# Mutational analysis of a minibinder against a heterokaryon incompatibility domain-containing protein

The target is a heterokaryon incompatibility domain-containing protein from Sordariomycetes.

Target sequence: MRLLNIESGTLEEFADETLVSYAILSHRWEDDEVLFQDIAQPTAHLKKGWQKVENFCRVAQKEGFRYVWIDTCCIDKSSSAELSEAINSMYRWYQNADTCFAYLNDCSYEAVR

Starting minibinder: QADLIQAYSELFELIAVFKKRIEDDDDDEEDAEEKFKREFRRIMGEFIDDDDAFESAFETVRRNIGKWRFKILFPQ

This is the structural model for those sequences.
Amino acid sequence: MRLLNIESGTLEEFADETLVSYAILSHRWEDDEVLFQDIAQPTAHLKKGWQKVENFCRVAQKEGFRYVWIDTCCIDKSSSAELSEAINSMYRWYQNADTCFAYLNDCSYEAVR
Amino acid sequence: QADLIQAYSELFELIAVFKKRIEDDDDDEEDAEEKFKREFRRIMGEFIDDDDAFESAFETVRRNIGKWRFKILFPQ
Repeated sequence: MRLLNIESGTLEEFADETLVSYAILSHRWEDDEVLFQDIAQPTAHLKKGWQKVENFCRVAQKEGFRYVWIDTCCIDKSSSAELSEAINSMYRWYQNADTCFAYLNDCSYEAVR
Repeated sequence: QADLIQAYSELFELIAVFKKRIEDDDDDEEDAEEKFKREFRRIMGEFIDDDDAFESAFETVRRNIGKWRFKILFPQ
């Protein structure tokens, strides 16, 4: 499992997610999301989705988290092996997360009500 | 394959909202559960063809709701 280190802004690999405390983001994908390939780039902050990532990381850090998981950032979707692993593992990754942050805009919240 | 990844994220959004409604005690629990099951079917039904498998998956999620910790984050 790959997690984003809030402090360094880099991705780190973990063989066993049960040994690390992390927050997980639940969000709908929109245009110009921060992707796996963007994380290492100095231009990541120019993506429209950057504000969402930054806001989530800031709130999670206030809650005491060092690591977060975001599907758009943490999964290399160009790799069929990583896609398959994610599909088989995501329920467990959400289940094992300490806290799930559900990112809701007004439209998402009203659609569910 | 990517569609299922997004479906999982939408599913956990739905679970967070449903759990908040139950905790706030604003709706009839049975009415809220009916709406939750309808939305669960909309999100996951494409990926679960068998009716018995669907009911089993829904019951698994429903049984586990108390174990998940959620926080809701709004855009500024």

All structures and binding effects described here are computational predictions, not measurements.

## 1. Y8F and F70W

The binder mutations Y8F and F70W are together predicted to be strongly deleterious relative to the starting design, which remains the reference. Y8, in the first helix, lies against target M90 and Y91, and F70, in the strand, against target C100. With one losing a hydroxyl and the other gaining bulk, the model cannot place the binder reliably, and the effects cannot be separated.

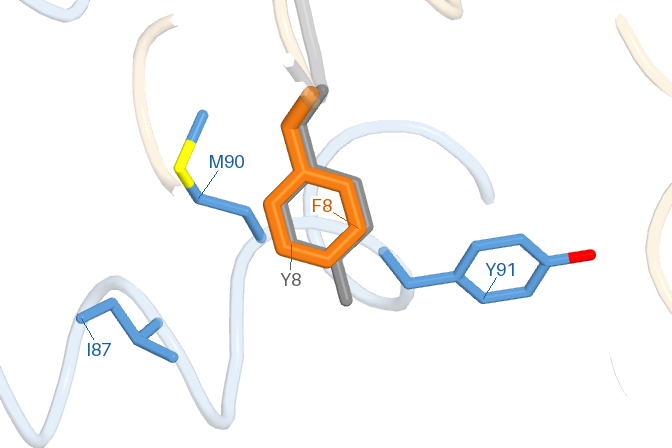
Y8F near target I87, M90 and Y91, with the old side chain gray, the new one orange and target residues blue. The close-ups each come from a single predicted structure, whose polar contacts are dashed; the discussion ignores those that don't recur across predictions.

## 2. E13L

With E13L in the first helix, the candidate scores above the reference and replaces it. The glutamate forms a salt bridge with target R28, makes a backbone hydrogen bond to S26 and touches L104. Leucine instead nestles against target S26, H27, R28 and A102, while binder S9 loses its hydrogen bond to S26. Nonpolar packing here apparently outweighs the lost polar bonds, perhaps because partly burying a carboxylate is costly.

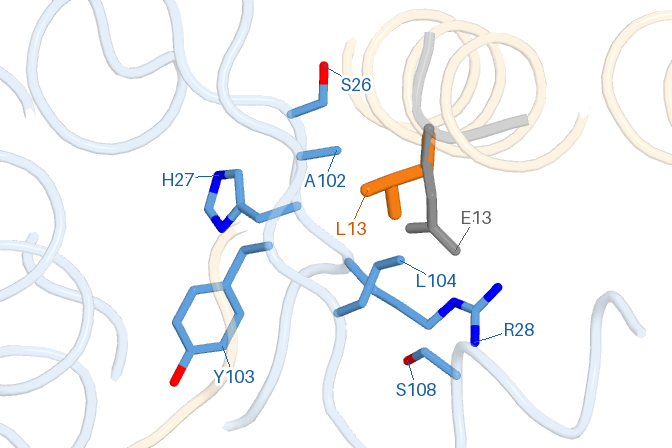
E13L among target S26, H27, R28, A102 and L104.

## 3. V17I

V17I, a helical turn further along, is predicted to be neutral and is not kept. Both side chains meet target L104 and V112, so the added carbon finds no new partner.

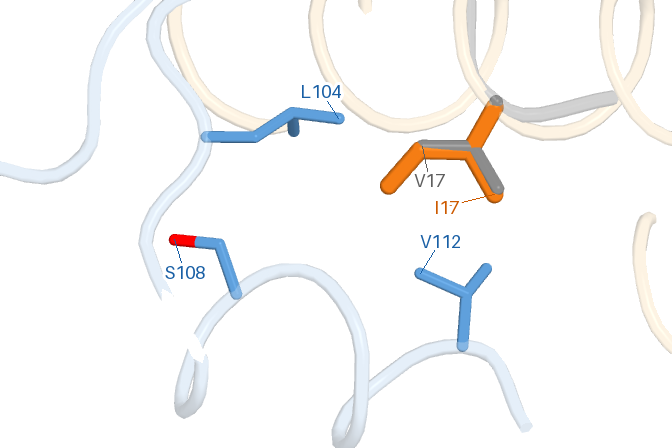
V17I beside target L104, S108 and V112.

## 4. Q6K

The Q6K candidate scores level with the reference, which stands. Early in the first helix, glutamine and lysine both rest on target W29, suggesting that either long side chain can cover the ring, charged or not.

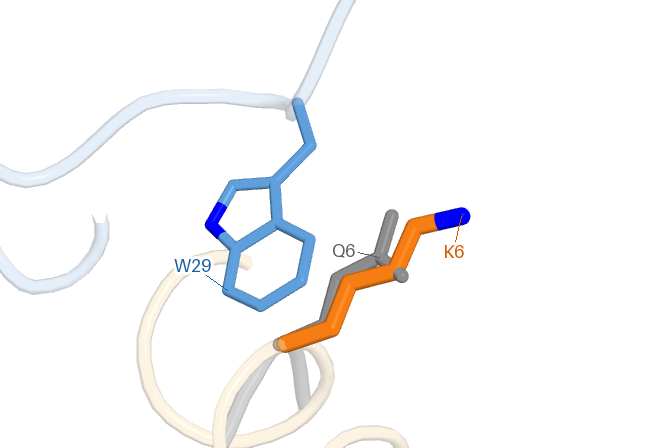
Q6K next to target W29.

## 5. Y8H and R69G

Combining Y8H with R69G gives a poorer predicted binder, and both are discarded. H8 retains the tyrosine's contacts with target M90 and Y91, although binder W68 parts from Y91. In the strand, R69 touches target T99 and pairs its backbone with C100, whereas G69 only grazes C100. Flexible glycine may loosen this pairing, but the smaller ring at position 8 could also contribute.

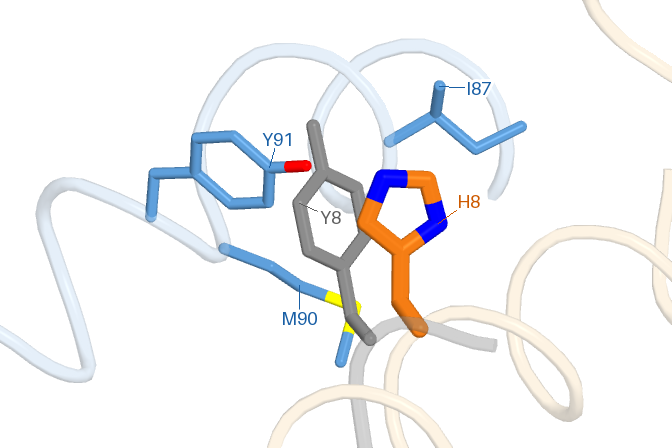
Y8H near target I87, M90 and Y91.

## 6. S9P, F18Y and F74R

S9P, F18Y and F74R are jointly predicted to be beneficial, and this candidate becomes the reference. In the first helix, S9 hydrogen-bonds to the backbone of target H27. P9 bonds to it through its own backbone and adds contacts with target D71, M90 and Y94, while position 18 stays off the interface. In the terminal loop, R74 keeps a backbone hydrogen bond to target N55 and trades contact with L104 for a hydrogen bond to the V112 backbone. Either set of new contacts could underlie the gain.

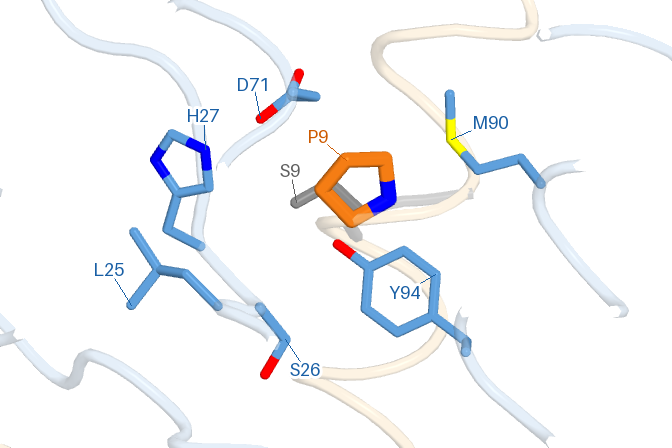
S9P among target S26, H27, D71, M90 and Y94.

## 7. R42Y and F70Y

A candidate carrying R42Y and F70Y is less likely to bind, by the model, and is dropped. In the second helix, Y42 removes a positive charge from near target R28 and reaches V112, which looks favorable in itself. However, Y70 only skims target T99 and C100, where F70 sat against C100, and binder R69 loses its salt bridge to target D98. A disturbed strand is a plausible cause, though neither mutation is tested alone.

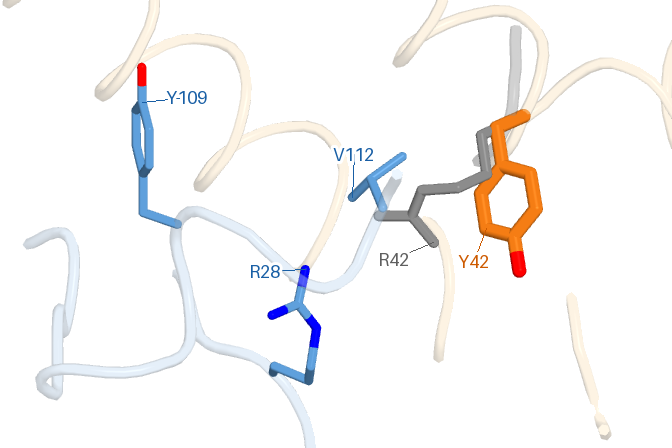
R42Y near target R28, Y109 and V112.

## 8. F12V

On its own, F12V scores far below the reference and is rejected. F12 projects from the first helix onto target Y91 and Y94. Valine touches target S26 and Y94 but misses Y91, and binder P9 loses its hold on target H27 and D71. The phenyl ring probably seats the helix by spanning both tyrosines, which a short branched side chain cannot do.

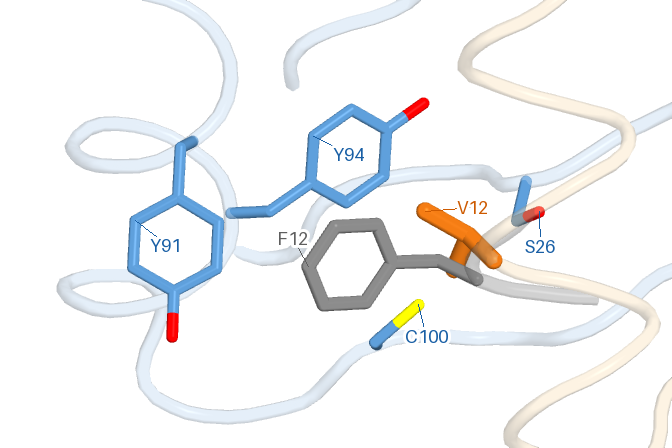
F12V with target S26, Y91, Y94 and C100.

## 9. F12L, F70I and K71Q

The combination of F12L, F70I and K71Q is a much poorer predicted binder, leaving the reference unchanged. No reliable binding mode emerges. The mutations remove the rings that meet target Y91, Y94 and C100, along with the strand lysine that forms a salt bridge with target E63 and lies along T99 and F101. Weakening helix and strand together may explain the result.

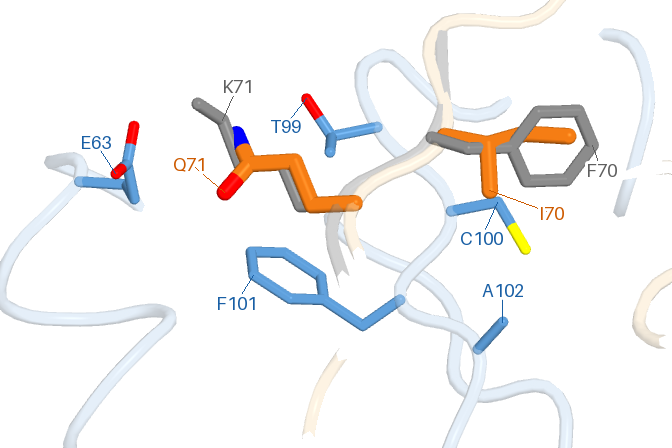
K71Q and F70I opposite target E63 and T99 to A102.

## 10. A16H and L73I

Together, A16H and L73I are predicted to be neutral, and neither is retained. In the first helix, A16 brushes target A102, while H16 has no lasting partner. In the strand, I73 preserves the backbone bonds to target A102 and L104 and the contacts with F56, V59 and Y103, exchanging N55 for F101. The binder shifts on the target, but this hydrophobic pocket appears to accept either isomer.

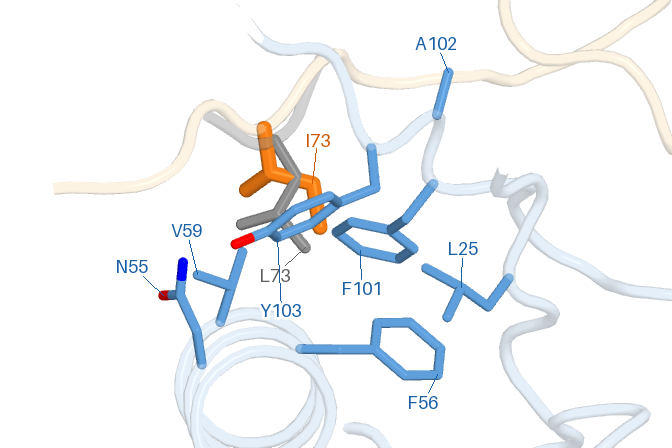
L73I among target N55, F56, V59, F101 and Y103.

## 11. F12T, R74Y and Q76H

With F12T, R74Y and Q76H, the candidate scores below the reference and is set aside. T12 hydrogen-bonds to target S26 and touches Y94 but, like valine, misses Y91. Y74 lies against target L104 without the arginine's hydrogen bonds to N55 and V112. At the C-terminus, H76 loses the glutamine's faint contacts with target Q51, N55 and R58. Removing the F12 ring is a likely contributor, given candidate 8.

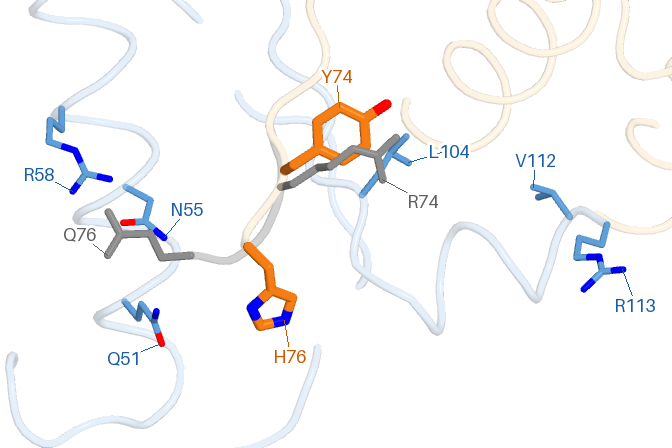
R74Y and Q76H with target Q51, N55, R58, L104 and V112.

## 12. I5V, L13M and L73F

Introducing I5V, L13M and L73F has no clear predicted effect, so the reference is kept. In the first helix, V5 still meets target L83, I87 and M90, swapping I75 and A86 for K77. M13 keeps target S26, H27 and L104 but loses A102 and Y109. In the strand, F73 retains the leucine's contacts and adds target L25 and F101. These sites seem tolerant of hydrophobic exchanges, although gains and losses may cancel.

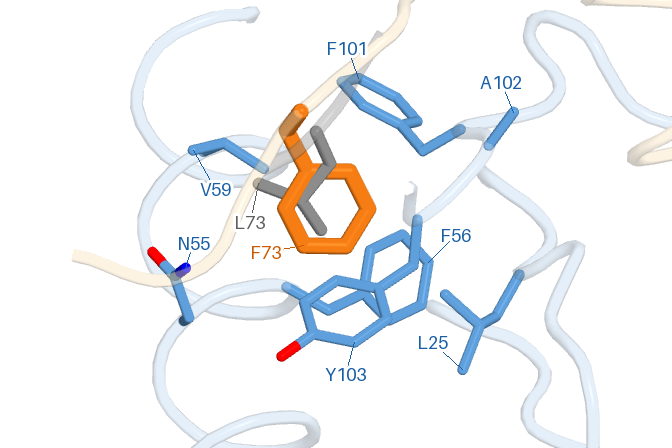
L73F among target L25, F56, V59, F101 and Y103.

## 13. F12G, R42E and Q76E

The model rates a candidate with F12G, R42E and Q76E far less likely to bind, and it is not adopted. E42 removes the repulsion with target R28 but finds no stable partner, while E76 gains a salt bridge to target R58. G12 abandons target Y91 and Y94 and only grazes S26. The improved charge matching probably cannot offset losing the ring and placing glycine in a helix.

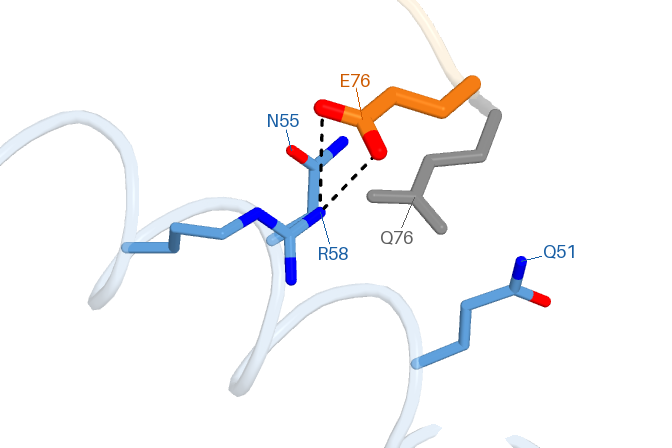
Q76E near target Q51, N55 and R58.

## 14. P75E

P75E, in the terminal loop, scores about the same as the reference and is not carried forward. Glutamate keeps the proline's contacts with target Y103 and N105 and forms a backbone hydrogen bond with L104. Binder R74 loses its bond to target N55 and binder L73 leaves V59, so the changes may balance.

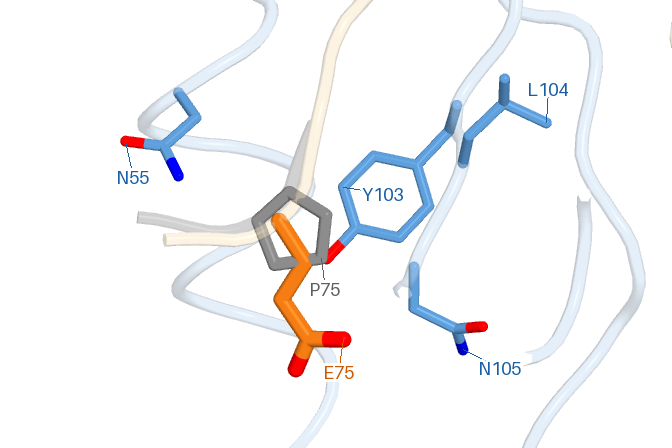
P75E with target N55, Y103, L104 and N105.

## 15. F12L and R74I

Pairing F12L with R74I is predicted to be deleterious, and the reference holds. L12 touches target Y94 but not Y91, and binder P9 loses its backbone bond with target H27. I74 rests on target L104, forfeiting the hydrogen bonds to N55 and V112. Either mutation could be responsible, but the pattern suggests that hydrophobicity alone is insufficient at position 12.

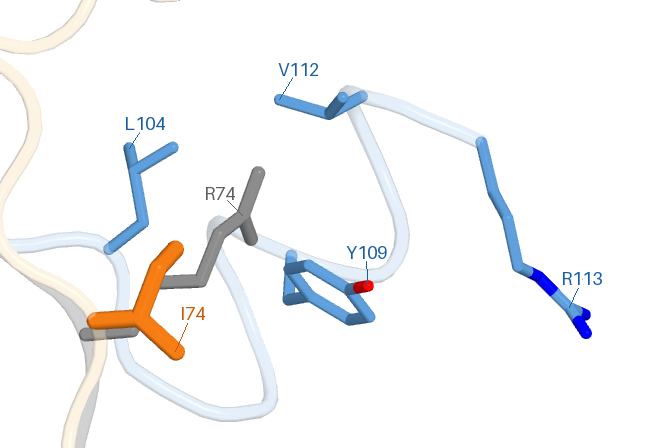
R74I near target L104, Y109, V112 and R113.

## 16. P9S and K20E

P9S and K20E, both in the first helix, yield an equivalent predicted binder and are not kept. The restored serine hydrogen-bonds to the target H27 backbone but lacks the proline's contacts with D71, M90 and Y94. E20 exchanges contact with target V112 for a salt bridge to R113. Either the salt bridge compensates, or proline contributes little to the gain in candidate 6.

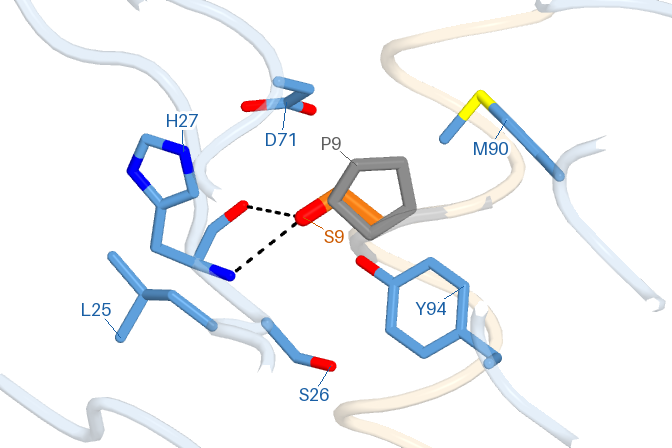
P9S among target S26, H27, D71, M90 and Y94.

## 17. I5M, P9F and E10I

Changing the first helix with I5M, P9F and E10I is predicted to be highly deleterious, and the candidate is discarded. M5 trades target I75 and A86 for W29 and D71. F9 touches target H27 and makes a backbone bond to S26, but loses the proline's bond with H27 and its contacts with D71, M90 and Y94. I10 gives up the salt bridge to target R28 and the backbone bond with H27, only brushing V112. Crowding at position 9 and the lost charge pair are both plausible causes.

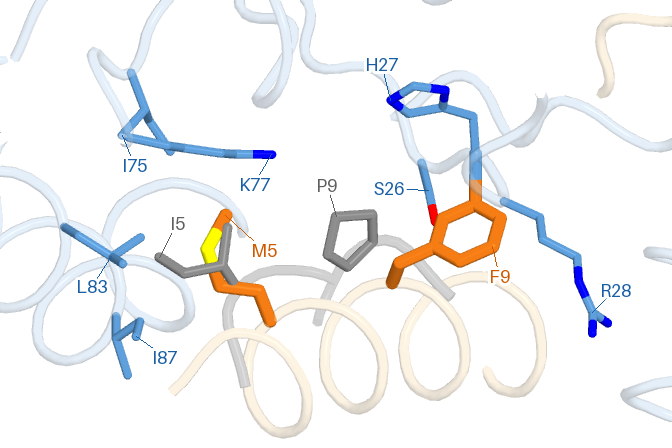
I5M and P9F with target S26, H27, R28, I75, L83 and I87.

## 18. D25E and E39N

D25E with E39N gives a better predicted binder, which becomes the reference. Position 25, in a loop, has no persistent target contact in either form. In the second helix, E39 only skims target Y109, whereas N39 touches V112 and hydrogen-bonds to the backbone of V112 and R113. Binder L13 also gains target V112, and binder R42 bonds to the target A111 backbone. Unlike a carboxylate, an amide can donate hydrogen bonds to carbonyls at the end of a target helix, so E39N is the likelier contributor, although it is not isolated.

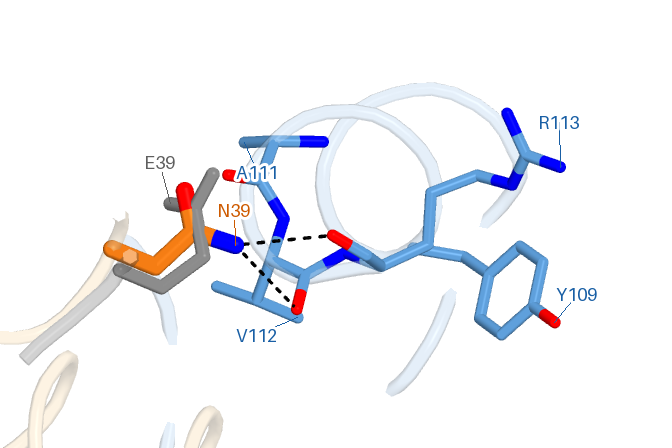
E39N beside target Y109, A111, V112 and R113.

## 19. L14Q and I72K

The candidate with L14Q and I72K scores below the reference and is not retained. In the first helix, Q14 loses the leucine's contact with target V112 and only brushes R28 and Y109. In the strand, K72 still meets target L104, but binder L13 loses both L104 and V112. Polar side chains probably suit this nonpolar patch poorly, though their separate effects are unknown.

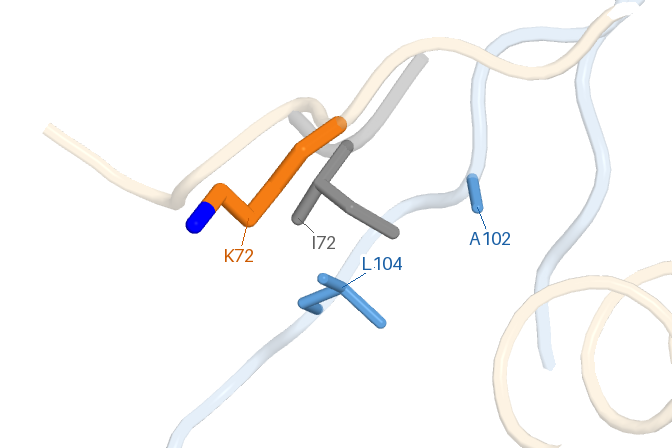
I72K next to target A102 and L104.

## Final design and target preferences

Candidate 18 is the best design overall, carrying S9P, E13L, F18Y, D25E, E39N and F74R. It scores far above the starting design, with a confidently predicted interface.

Final sequence: QADLIQAYPELFLLIAVYKKRIEDEDDDEEDAEEKFKRNFRRIMGEFIDDDDAFESAFETVRRNIGKWRFKILRPQ

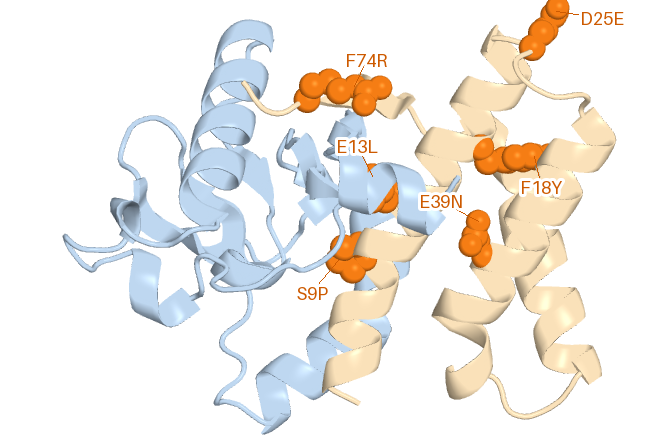
The final complex, with the target pale blue, the binder pale orange and side chains that differ from the start shown as orange spheres.

The predictions favor a binder whose first helix covers the target's hydrophobic patches while its strand, residues 69 to 73, pairs with target C100 to L104. Phenylalanine is preferred at binder position 12, against target Y91 and Y94, since every candidate with a smaller residue there is a poorer predicted binder. Leucine is favored over glutamate at position 13, and methionine appears tolerated. Positions 5, 17 and 73 accept some hydrophobic exchanges, without a predicted gain.

Around this core, the best design holds proline at position 9, where serine also appears workable, and pairs binder E10 and K71 with target R28 and E63. The predictions also favor candidates with asparagine at 39, a hydrogen-bond donor for the target's C-terminal backbone, and arginine at 74, although neither is tested alone.

The clearest change to avoid is shrinking F12. Evidence from combined mutations also argues against replacing Y8 or F70, glycine in the strand, a bulky residue at 9, removing the charge at 10 or 71, and polar residues at 14 and 72.